Biochemist: Our target is a flagellar hook-length control protein-like C-terminal domain-containing protein from a Rhodospirillaceae bacterium, and the binder is a 63-residue minibinder. The sequences come first.
Target: MADSLHQMTAEYVPAQDRILFRVNTQDKLEYRVWLTRRLVRNLWGVAVKSFEAKPEVTEQPRPQVKQAMMSMQHQQAVQSSNFKQKRDTDTKPAPESVTPLLAVATQISQVNETTIRLTFVTAEGKAVNLQLNEDMLHAVCHIMQTAADRAGWDLQLSVGDAAAVPHTEASQVH
Starting binder: NSKSYLLEIGIPDEDNGKYKYYRLLDLEEFDDNISEELFKEIISVIKKYFKKKYGDKFIIKIQ
How does the starting design sit?

Structural biologist: It lays one helix and one strand against the target. On the helix, Leu38, Ile42, Val45, Ile46, Tyr49 and Phe50 face a target surface that includes Val65, Ala68, Met69 and Met72, while Glu41 forms a salt bridge with the target's Arg62. On the second strand, Leu24 and Leu25 cover Met72 and its neighbors, and Arg23 makes a backbone hydrogen bond to Gln79. All of this, structures and binding outcomes alike, is computed; nothing here has been measured at the bench.

Biochemist: First step: up, down, or flat: binding after Leu25 to Trp, Asn33 to Leu, Glu37 to Tyr and Leu38 to Glu?

Structural biologist: Down, by a large predicted margin, so the starting design stays the best. Leu25 had covered the target's Ser71 and Met72, and Leu38 had covered Arg62 and Gln64. Glu37 only grazed Arg62, and Asn33, in a loop, had no steady contact. The model no longer trusts any one placement, so there are no new contacts to read. A bulky ring and a charge replacing two leucines may be part of the trouble, but the four changes can't be separated.

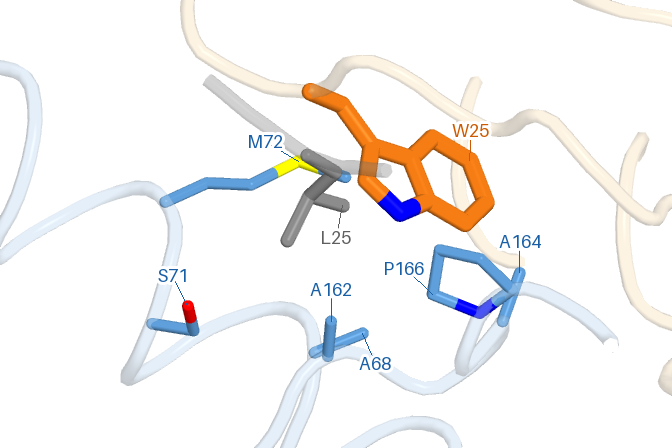
Close-up of Leu25 to Trp, with the old side chain in gray, the new one in orange, and target residues including Ser71 and Met72 in blue. In every panel, a dashed line is a polar contact in that particular model; some don't hold up in repeat predictions, and the text doesn't count them.

Biochemist: What happens to affinity for the target when Ser4 to Asp, Glu28 to Ser, Ile46 to Val and Lys48 to Glu are introduced into the binder?

Structural biologist: Affinity is predicted to hold steady, and the best design so far is unchanged. Only residue 46, on the helix, touches the target: Ile46 rested on Met72, while Val46 just brushes Met69. The other three have no steady contact before or after. Nearby, Phe30 picks up Gln64 and Asp161, which may offset the weaker touch at 46.

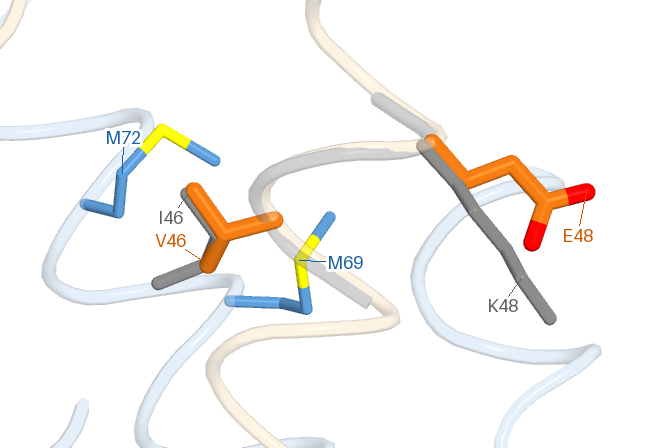
Close-up of Ile46 to Val and Lys48 to Glu, with the target's Met69 and Met72.

Biochemist: Would it be possible for you to tell me how binding shifts, if at all, with the Tyr22 to Thr, Arg23 to Ile, Asp26 to Phe and Lys53 to Asn variant of this binder?

Structural biologist: It shifts downward in the predictions, and the starting design remains the one to beat. Tyr22 had lain against the target's Gln79, Arg23 had held Gln79 through its backbone, and Lys53 on the helix had hydrogen-bonded to Gln76. All three lose their contacts, Phe26 finds none, and the binder sits differently. The likely cost is the loss of several polar and aromatic contacts at once, with no way to say which matters most.

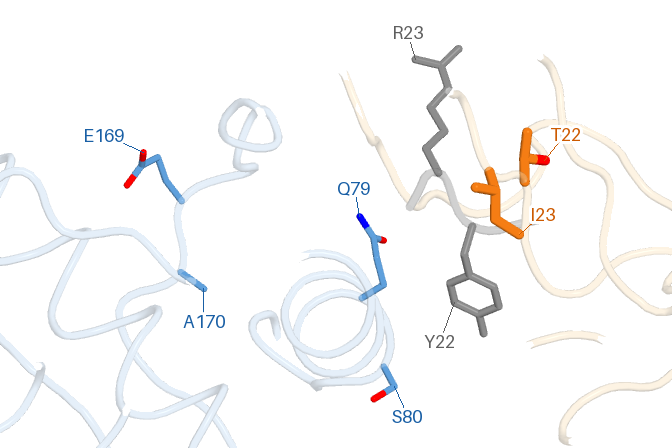
Close-up of Tyr22 to Thr and Arg23 to Ile, with target residues including Gln79 and Ser80.

Biochemist: Real talk, is Leu25 to Pro, on its own, bad news for binding?

Structural biologist: Yes, binding is predicted to suffer, so this change is dropped. Pro25 still covers the target's Ser71 and Met72 and even adds Gln75. The losses are next door: Leu24 lets go of Gln75 and Gln76, and Tyr49 leaves Met72 for Gln73. Lys53 gains a salt bridge with Asp135, but that doesn't make up for it. Proline's rigid ring probably disturbs the strand, moving its neighbors.

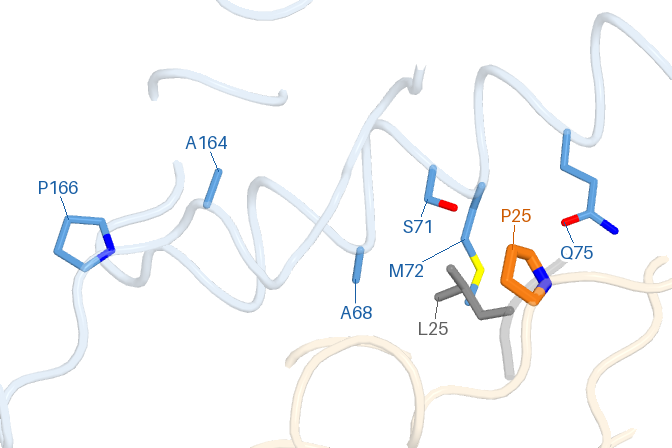
Close-up of Leu25 to Pro, with target residues including Ser71, Met72 and Gln75.

Biochemist: Up, down, or flat: binding after Leu27 to Ala and Tyr49 to Thr?

Structural biologist: Down, and the predicted drop is large; the best design so far holds its place. Tyr49, on the helix, had spread over the target's Glu56, Met69 and Met72. Leu27, in a loop, had no steady contact. The model can't settle on a pose for the variant. Threonine is much smaller and has no ring, so it probably can't cover those methionines, though Leu27 to Ala may share the blame.

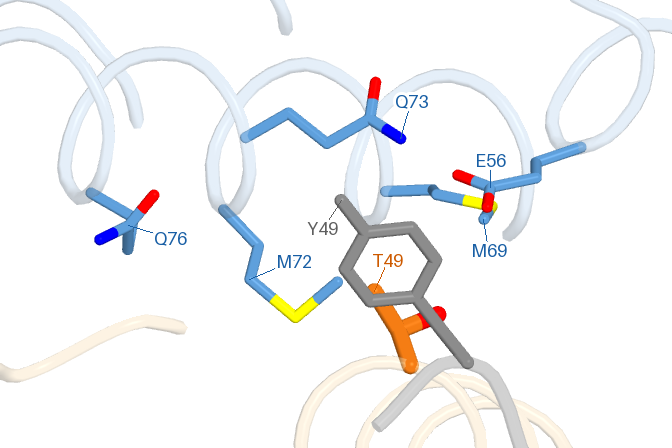
Close-up of Tyr49 to Thr, with target residues including Glu56, Met69 and Met72.

Biochemist: What happens to affinity for the target when Leu25 to Val and Leu38 to Asp are introduced into the binder?

Structural biologist: Affinity falls a long way in the predictions, and neither change is kept. Leu25 had covered Ser71 and Met72 from the strand; Leu38 had covered Arg62 and Gln64 from the start of the helix. Again the pose is too uncertain to give new contacts. Valine is a mild trim, whereas aspartate swaps a greasy side chain for a charge, so Asp38 looks the likelier culprit, but the pair was never split.

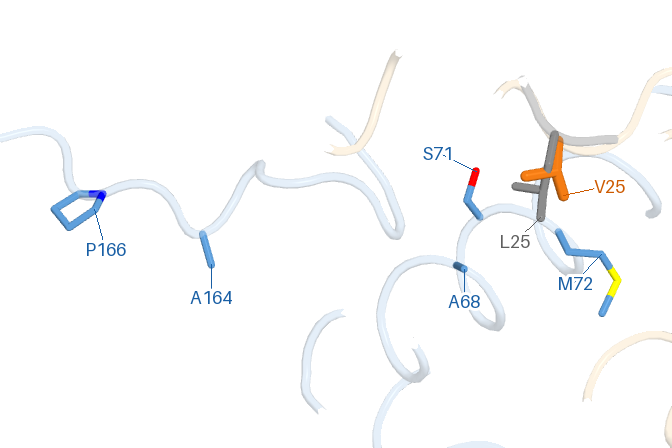
Close-up of Leu25 to Val, with target residues including Ser71 and Met72.

Biochemist: Would it be possible for you to tell me how binding shifts, if at all, with the Lys40 to Glu and Val45 to Ala variant of this binder?

Structural biologist: It shifts upward in the predictions, and this variant becomes the best design so far. Both residues are on the helix. Val45 had touched the target's Gln60, Val65 and Met69; Ala45 keeps only Met69. Residue 40 has no steady contact either way, and Lys53 loses its hydrogen bond to Gln76. So the contact list shrinks while the prediction improves. The smaller alanine may let the helix settle better as the pose shifts, but the contacts don't prove it.

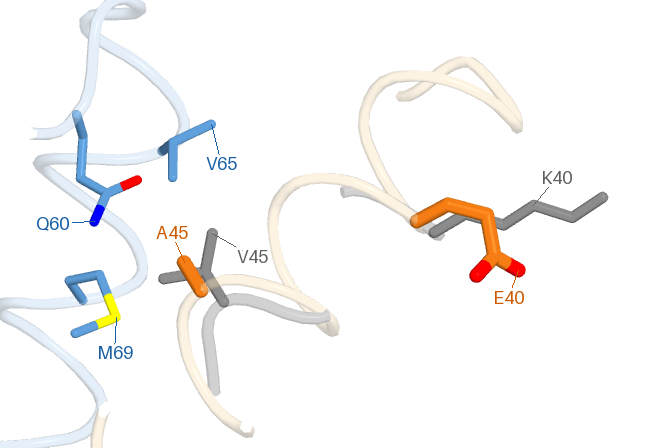
Close-up of Val45 to Ala and Lys40 to Glu, with the target's Gln60, Val65 and Met69.

Biochemist: Real talk, is Tyr21 to Asn with Arg23 to Ile bad news for binding?

Structural biologist: Yes, binding is predicted to suffer badly, and the best design so far stands. In that design Tyr21 leans on the target's His174, and Arg23 covers Pro166 besides its backbone bond to Gln79. Asn21 merely grazes Gln79, and Ile23 turns to Met72 and Gln76. Tyr22 loses Gln79, and Leu24 loses Met72 and Gln75. Phe30 gains Gln67, Ala68 and Asp161, yet that isn't enough. Losing an aromatic ring and a long charged side chain together probably unsettles the strand's grip.

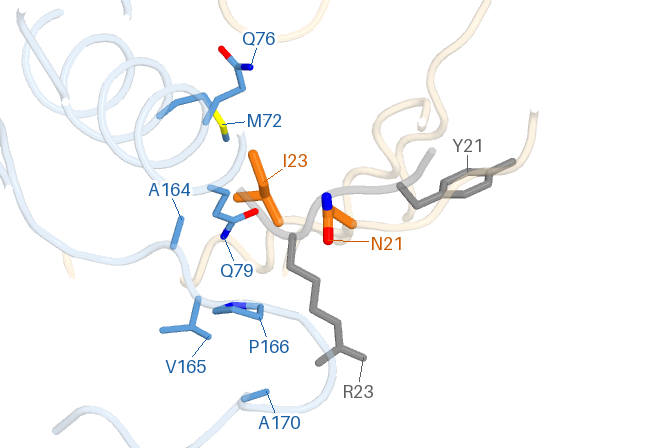
Close-up of Arg23 to Ile and Tyr21 to Asn, with target residues including Met72, Gln76, Gln79 and Pro166.

Biochemist: Up, down, or flat: binding after Arg23 to Tyr and Lys48 to Ala?

Structural biologist: Down, according to the model, so neither goes forward. Tyr23 keeps the backbone hydrogen bond to Gln79 but gives up Pro166. On the helix, Lys48 had formed a salt bridge with the target's Glu59, and alanine, having no charge, can't. Phe30 gains Gln64, Gln67 and Ala68 without rescuing the design. The lost charge pairing is a plausible cause, but the two changes came together.

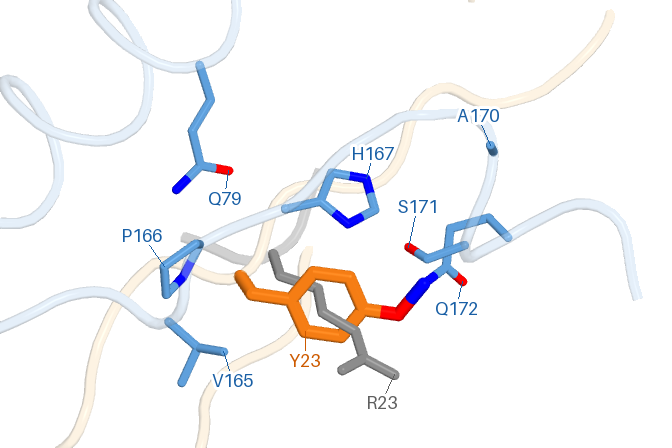
Close-up of Arg23 to Tyr, with target residues including Gln79 and Pro166.

Biochemist: What happens to affinity for the target when Tyr21 to Gln, Tyr22 to Asp, Asp26 to Glu and Glu41 to Asp are introduced into the binder?

Structural biologist: Affinity falls steeply in the predictions, and the best design so far is untouched. Gln21 loses His174, and Asp22 only brushes Gln79. Asp26 had paired backbone to backbone with the target's Ala164; Glu26 loses that and grazes Gln75. Asp41 keeps the salt bridge with Arg62 but, being shorter, no longer covers Arg62 and Val65. Leu24 also loses Met72 and Gln75. Swapping two aromatic rings for polar side chains probably hurts, though no single change can be blamed.

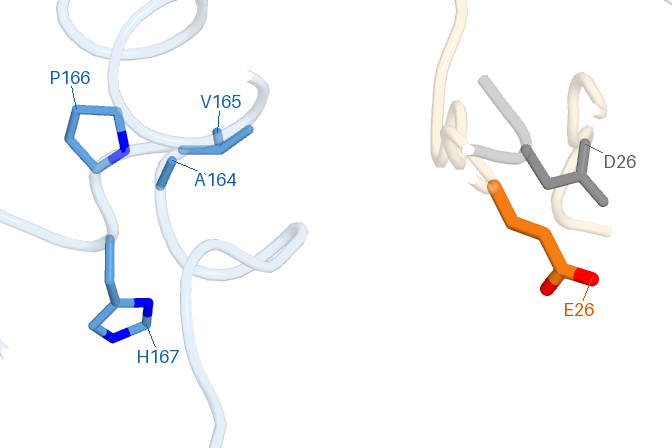
Close-up of Asp26 to Glu, with target residues including Ala164 and Pro166.

Biochemist: Would it be possible for you to tell me how binding shifts, if at all, with the Tyr22 to Thr, Arg23 to Val, Leu24 to Lys and Asp26 to Met variant of this binder?

Structural biologist: It shifts downward, with a large predicted loss, and the best design so far carries on. Leu24 had covered Met72, Gln75 and Gln76; Lys24 keeps just a backbone hydrogen bond to Gln75. Thr22 holds Gln79 by its backbone, Val23 moves onto Met72, Gln75 and Gln76, and Met26 only skims Ala164 and Val165. Lys52 gains a salt bridge with Glu56. A charged lysine is a poor stand-in for leucine beside Met72, which may be one cause of four.

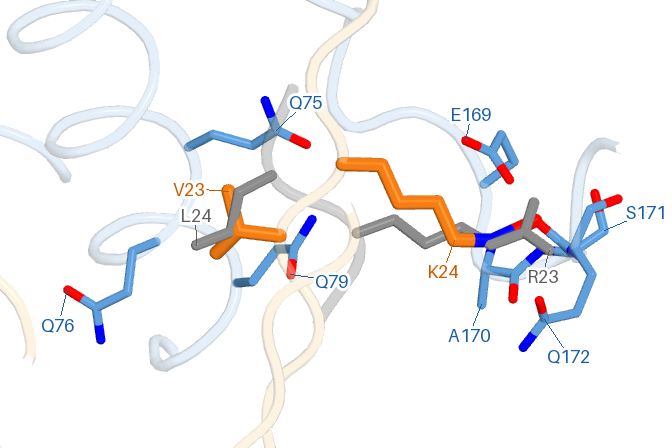
Close-up of Leu24 to Lys and Arg23 to Val, with target residues including Gln75, Gln76 and Gln79.

Biochemist: Real talk, are Glu29 to Asn, Asp31 to Ser, Ser35 to Thr and Phe50 to Tyr bad news for binding?

Structural biologist: No, good news: binding is predicted to rise, and all four changes are carried forward. On the helix, Tyr50 still covers the target's Met72 and Gln76 and adds a hydrogen bond to Gln76. In the loop, Asn29 and Ser31 lightly touch Ala163 and Gln64, Thr35 touches nothing steadily, and Phe30 gains Asp161 and Ala164. Tyrosine keeps the ring and adds a polar group, which suits a site with both a methionine and a glutamine, but the loop may have helped too.

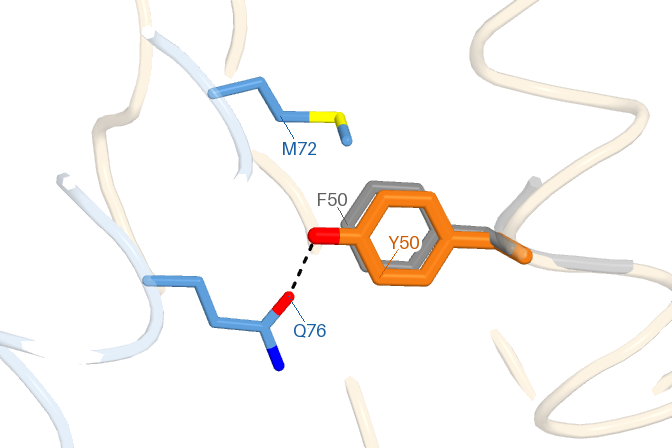
Close-up of Phe50 to Tyr, with the target's Met72 and Gln76.

Biochemist: Up, down, or flat: binding after Asn33 to Pro?

Structural biologist: Up, the model says, and this becomes the best design so far. Residue 33 has no steady contact before or after; its neighbors change instead. Ser31 now hydrogen-bonds to the target's Asp161 through both backbone and side chain, and Asp32 rests on Gln64, while Phe30 lets go of Ala164. Proline is rigid, so it may help hold the loop in a shape that favors these contacts.

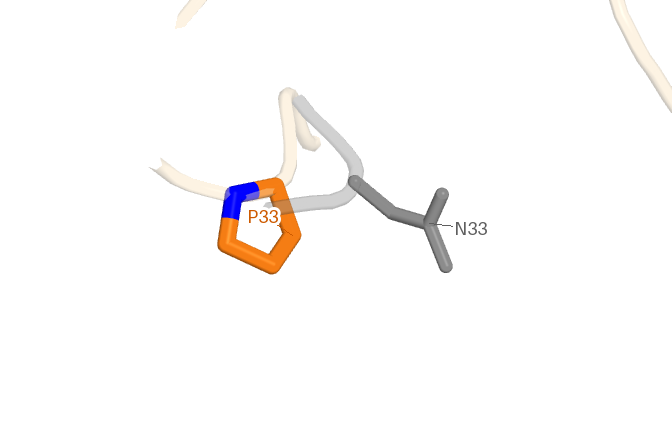
Close-up of Asn33 to Pro, where no target residue is close enough to be drawn.

Biochemist: What happens to affinity for the target when Ile46 to Val, this time alone, is introduced into the binder?

Structural biologist: Affinity holds steady in the predictions, so the best design so far keeps its isoleucine. Val46 still rests on Met72, Leu25 gains Ala68, and Phe30 regains Ala164. The two side chains are both greasy and differ little in size, which fits the small effect.

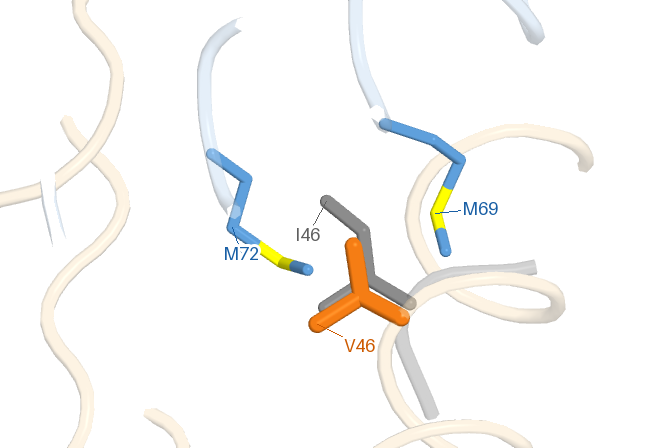
Close-up of Ile46 to Val, with the target's Met69 and Met72.

Biochemist: Would it be possible for you to tell me how binding shifts, if at all, with the Ile11 to Asn variant of this binder?

Structural biologist: It shifts downward, and the predicted loss is large, so Ile11 stays. Residue 11, on the first strand, grazes the target's Gln76 either way, so its own contact explains nothing. Elsewhere, Leu6 loses Pro166, Asp26 loses its backbone pairing with Ala164, and Asp32 loses Gln64; Tyr22 gains only Gln76. Putting a polar side chain in place of a greasy one may upset the binder's own packing, though the contacts can't confirm that.

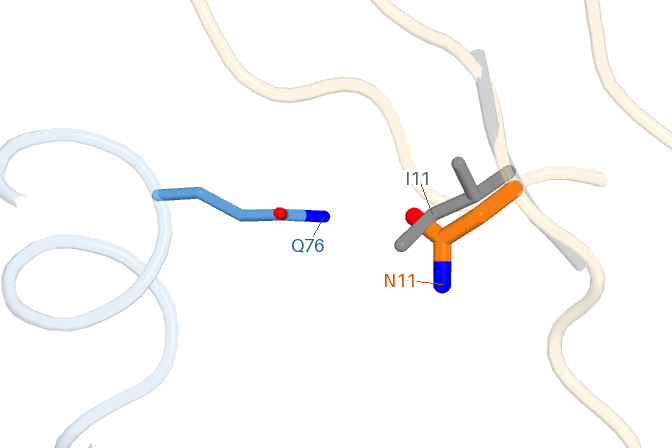
Close-up of Ile11 to Asn, with the target's Gln76.

Biochemist: Real talk, is Leu38 to Ile bad news for binding?

Structural biologist: No, it's neutral news: predicted binding barely moves, and the best design so far keeps Leu38. Ile38 covers Gln64, as leucine did, and adds Arg62. Glu37 gains a salt bridge with Arg62, Asp32 trades its packing on Gln64 for a backbone hydrogen bond there, and Phe30 touches Ala164. The two side chains are equally greasy and the same size, so a small effect makes sense.

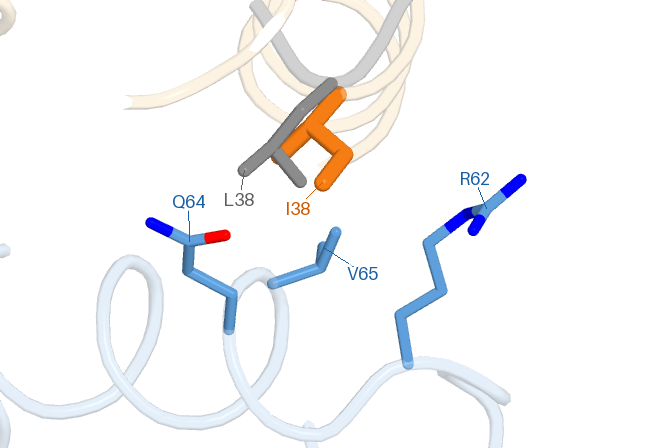
Close-up of Leu38 to Ile, with the target's Arg62, Gln64 and Val65.

Biochemist: That was the last change. Which design stands at the end?

Structural biologist: The one from the Asn33 to Pro step, which also carries Lys40 to Glu, Val45 to Ala, Glu29 to Asn, Asp31 to Ser, Ser35 to Thr and Phe50 to Tyr. It is predicted to bind far better than the start.
Final binder: NSKSYLLEIGIPDEDNGKYKYYRLLDLENFSDPITEELFEEIISAIKKYYKKKYGDKFIIKIQ

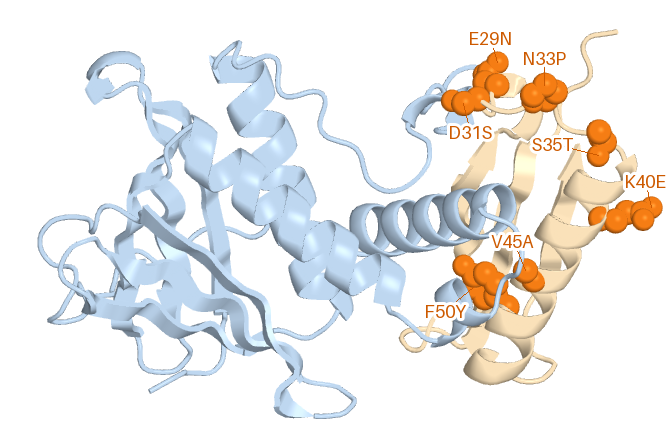
The whole final complex, with the target in pale blue, the binder in pale orange, and the side chains that differ from the start as orange spheres.

Biochemist: So what does this target want from a binder?

Structural biologist: The predictions favor a greasy helix face against Val65, Ala68, Met69 and Met72. Position 46 takes isoleucine or valine, and 38 takes leucine or isoleucine; acids at 38 appeared only in failing combinations. Position 45 seems to suit a small alanine, though it arrived with a change at 40. Keep the tyrosine at 49, and favor one at 50, where it can reach both Met72 and Gln76.

On the strand, keep Leu24 and Leu25. Proline at 25 hurts by itself, while the evidence against tryptophan and valine there, or lysine at 24, comes from combinations. Tyr21, Tyr22, Arg23 and Asp26 also look worth keeping, since every variant that replaced them fared worse, but none was tested alone.

Charges should match: Glu41 faces the target's Arg62, and Lys48 faces Glu59. In the loop, proline at 33 helps without touching the target, and Ser31 can then bond to Asp161. Finally, avoid a polar residue at 11: a position that barely meets the target can still matter a great deal.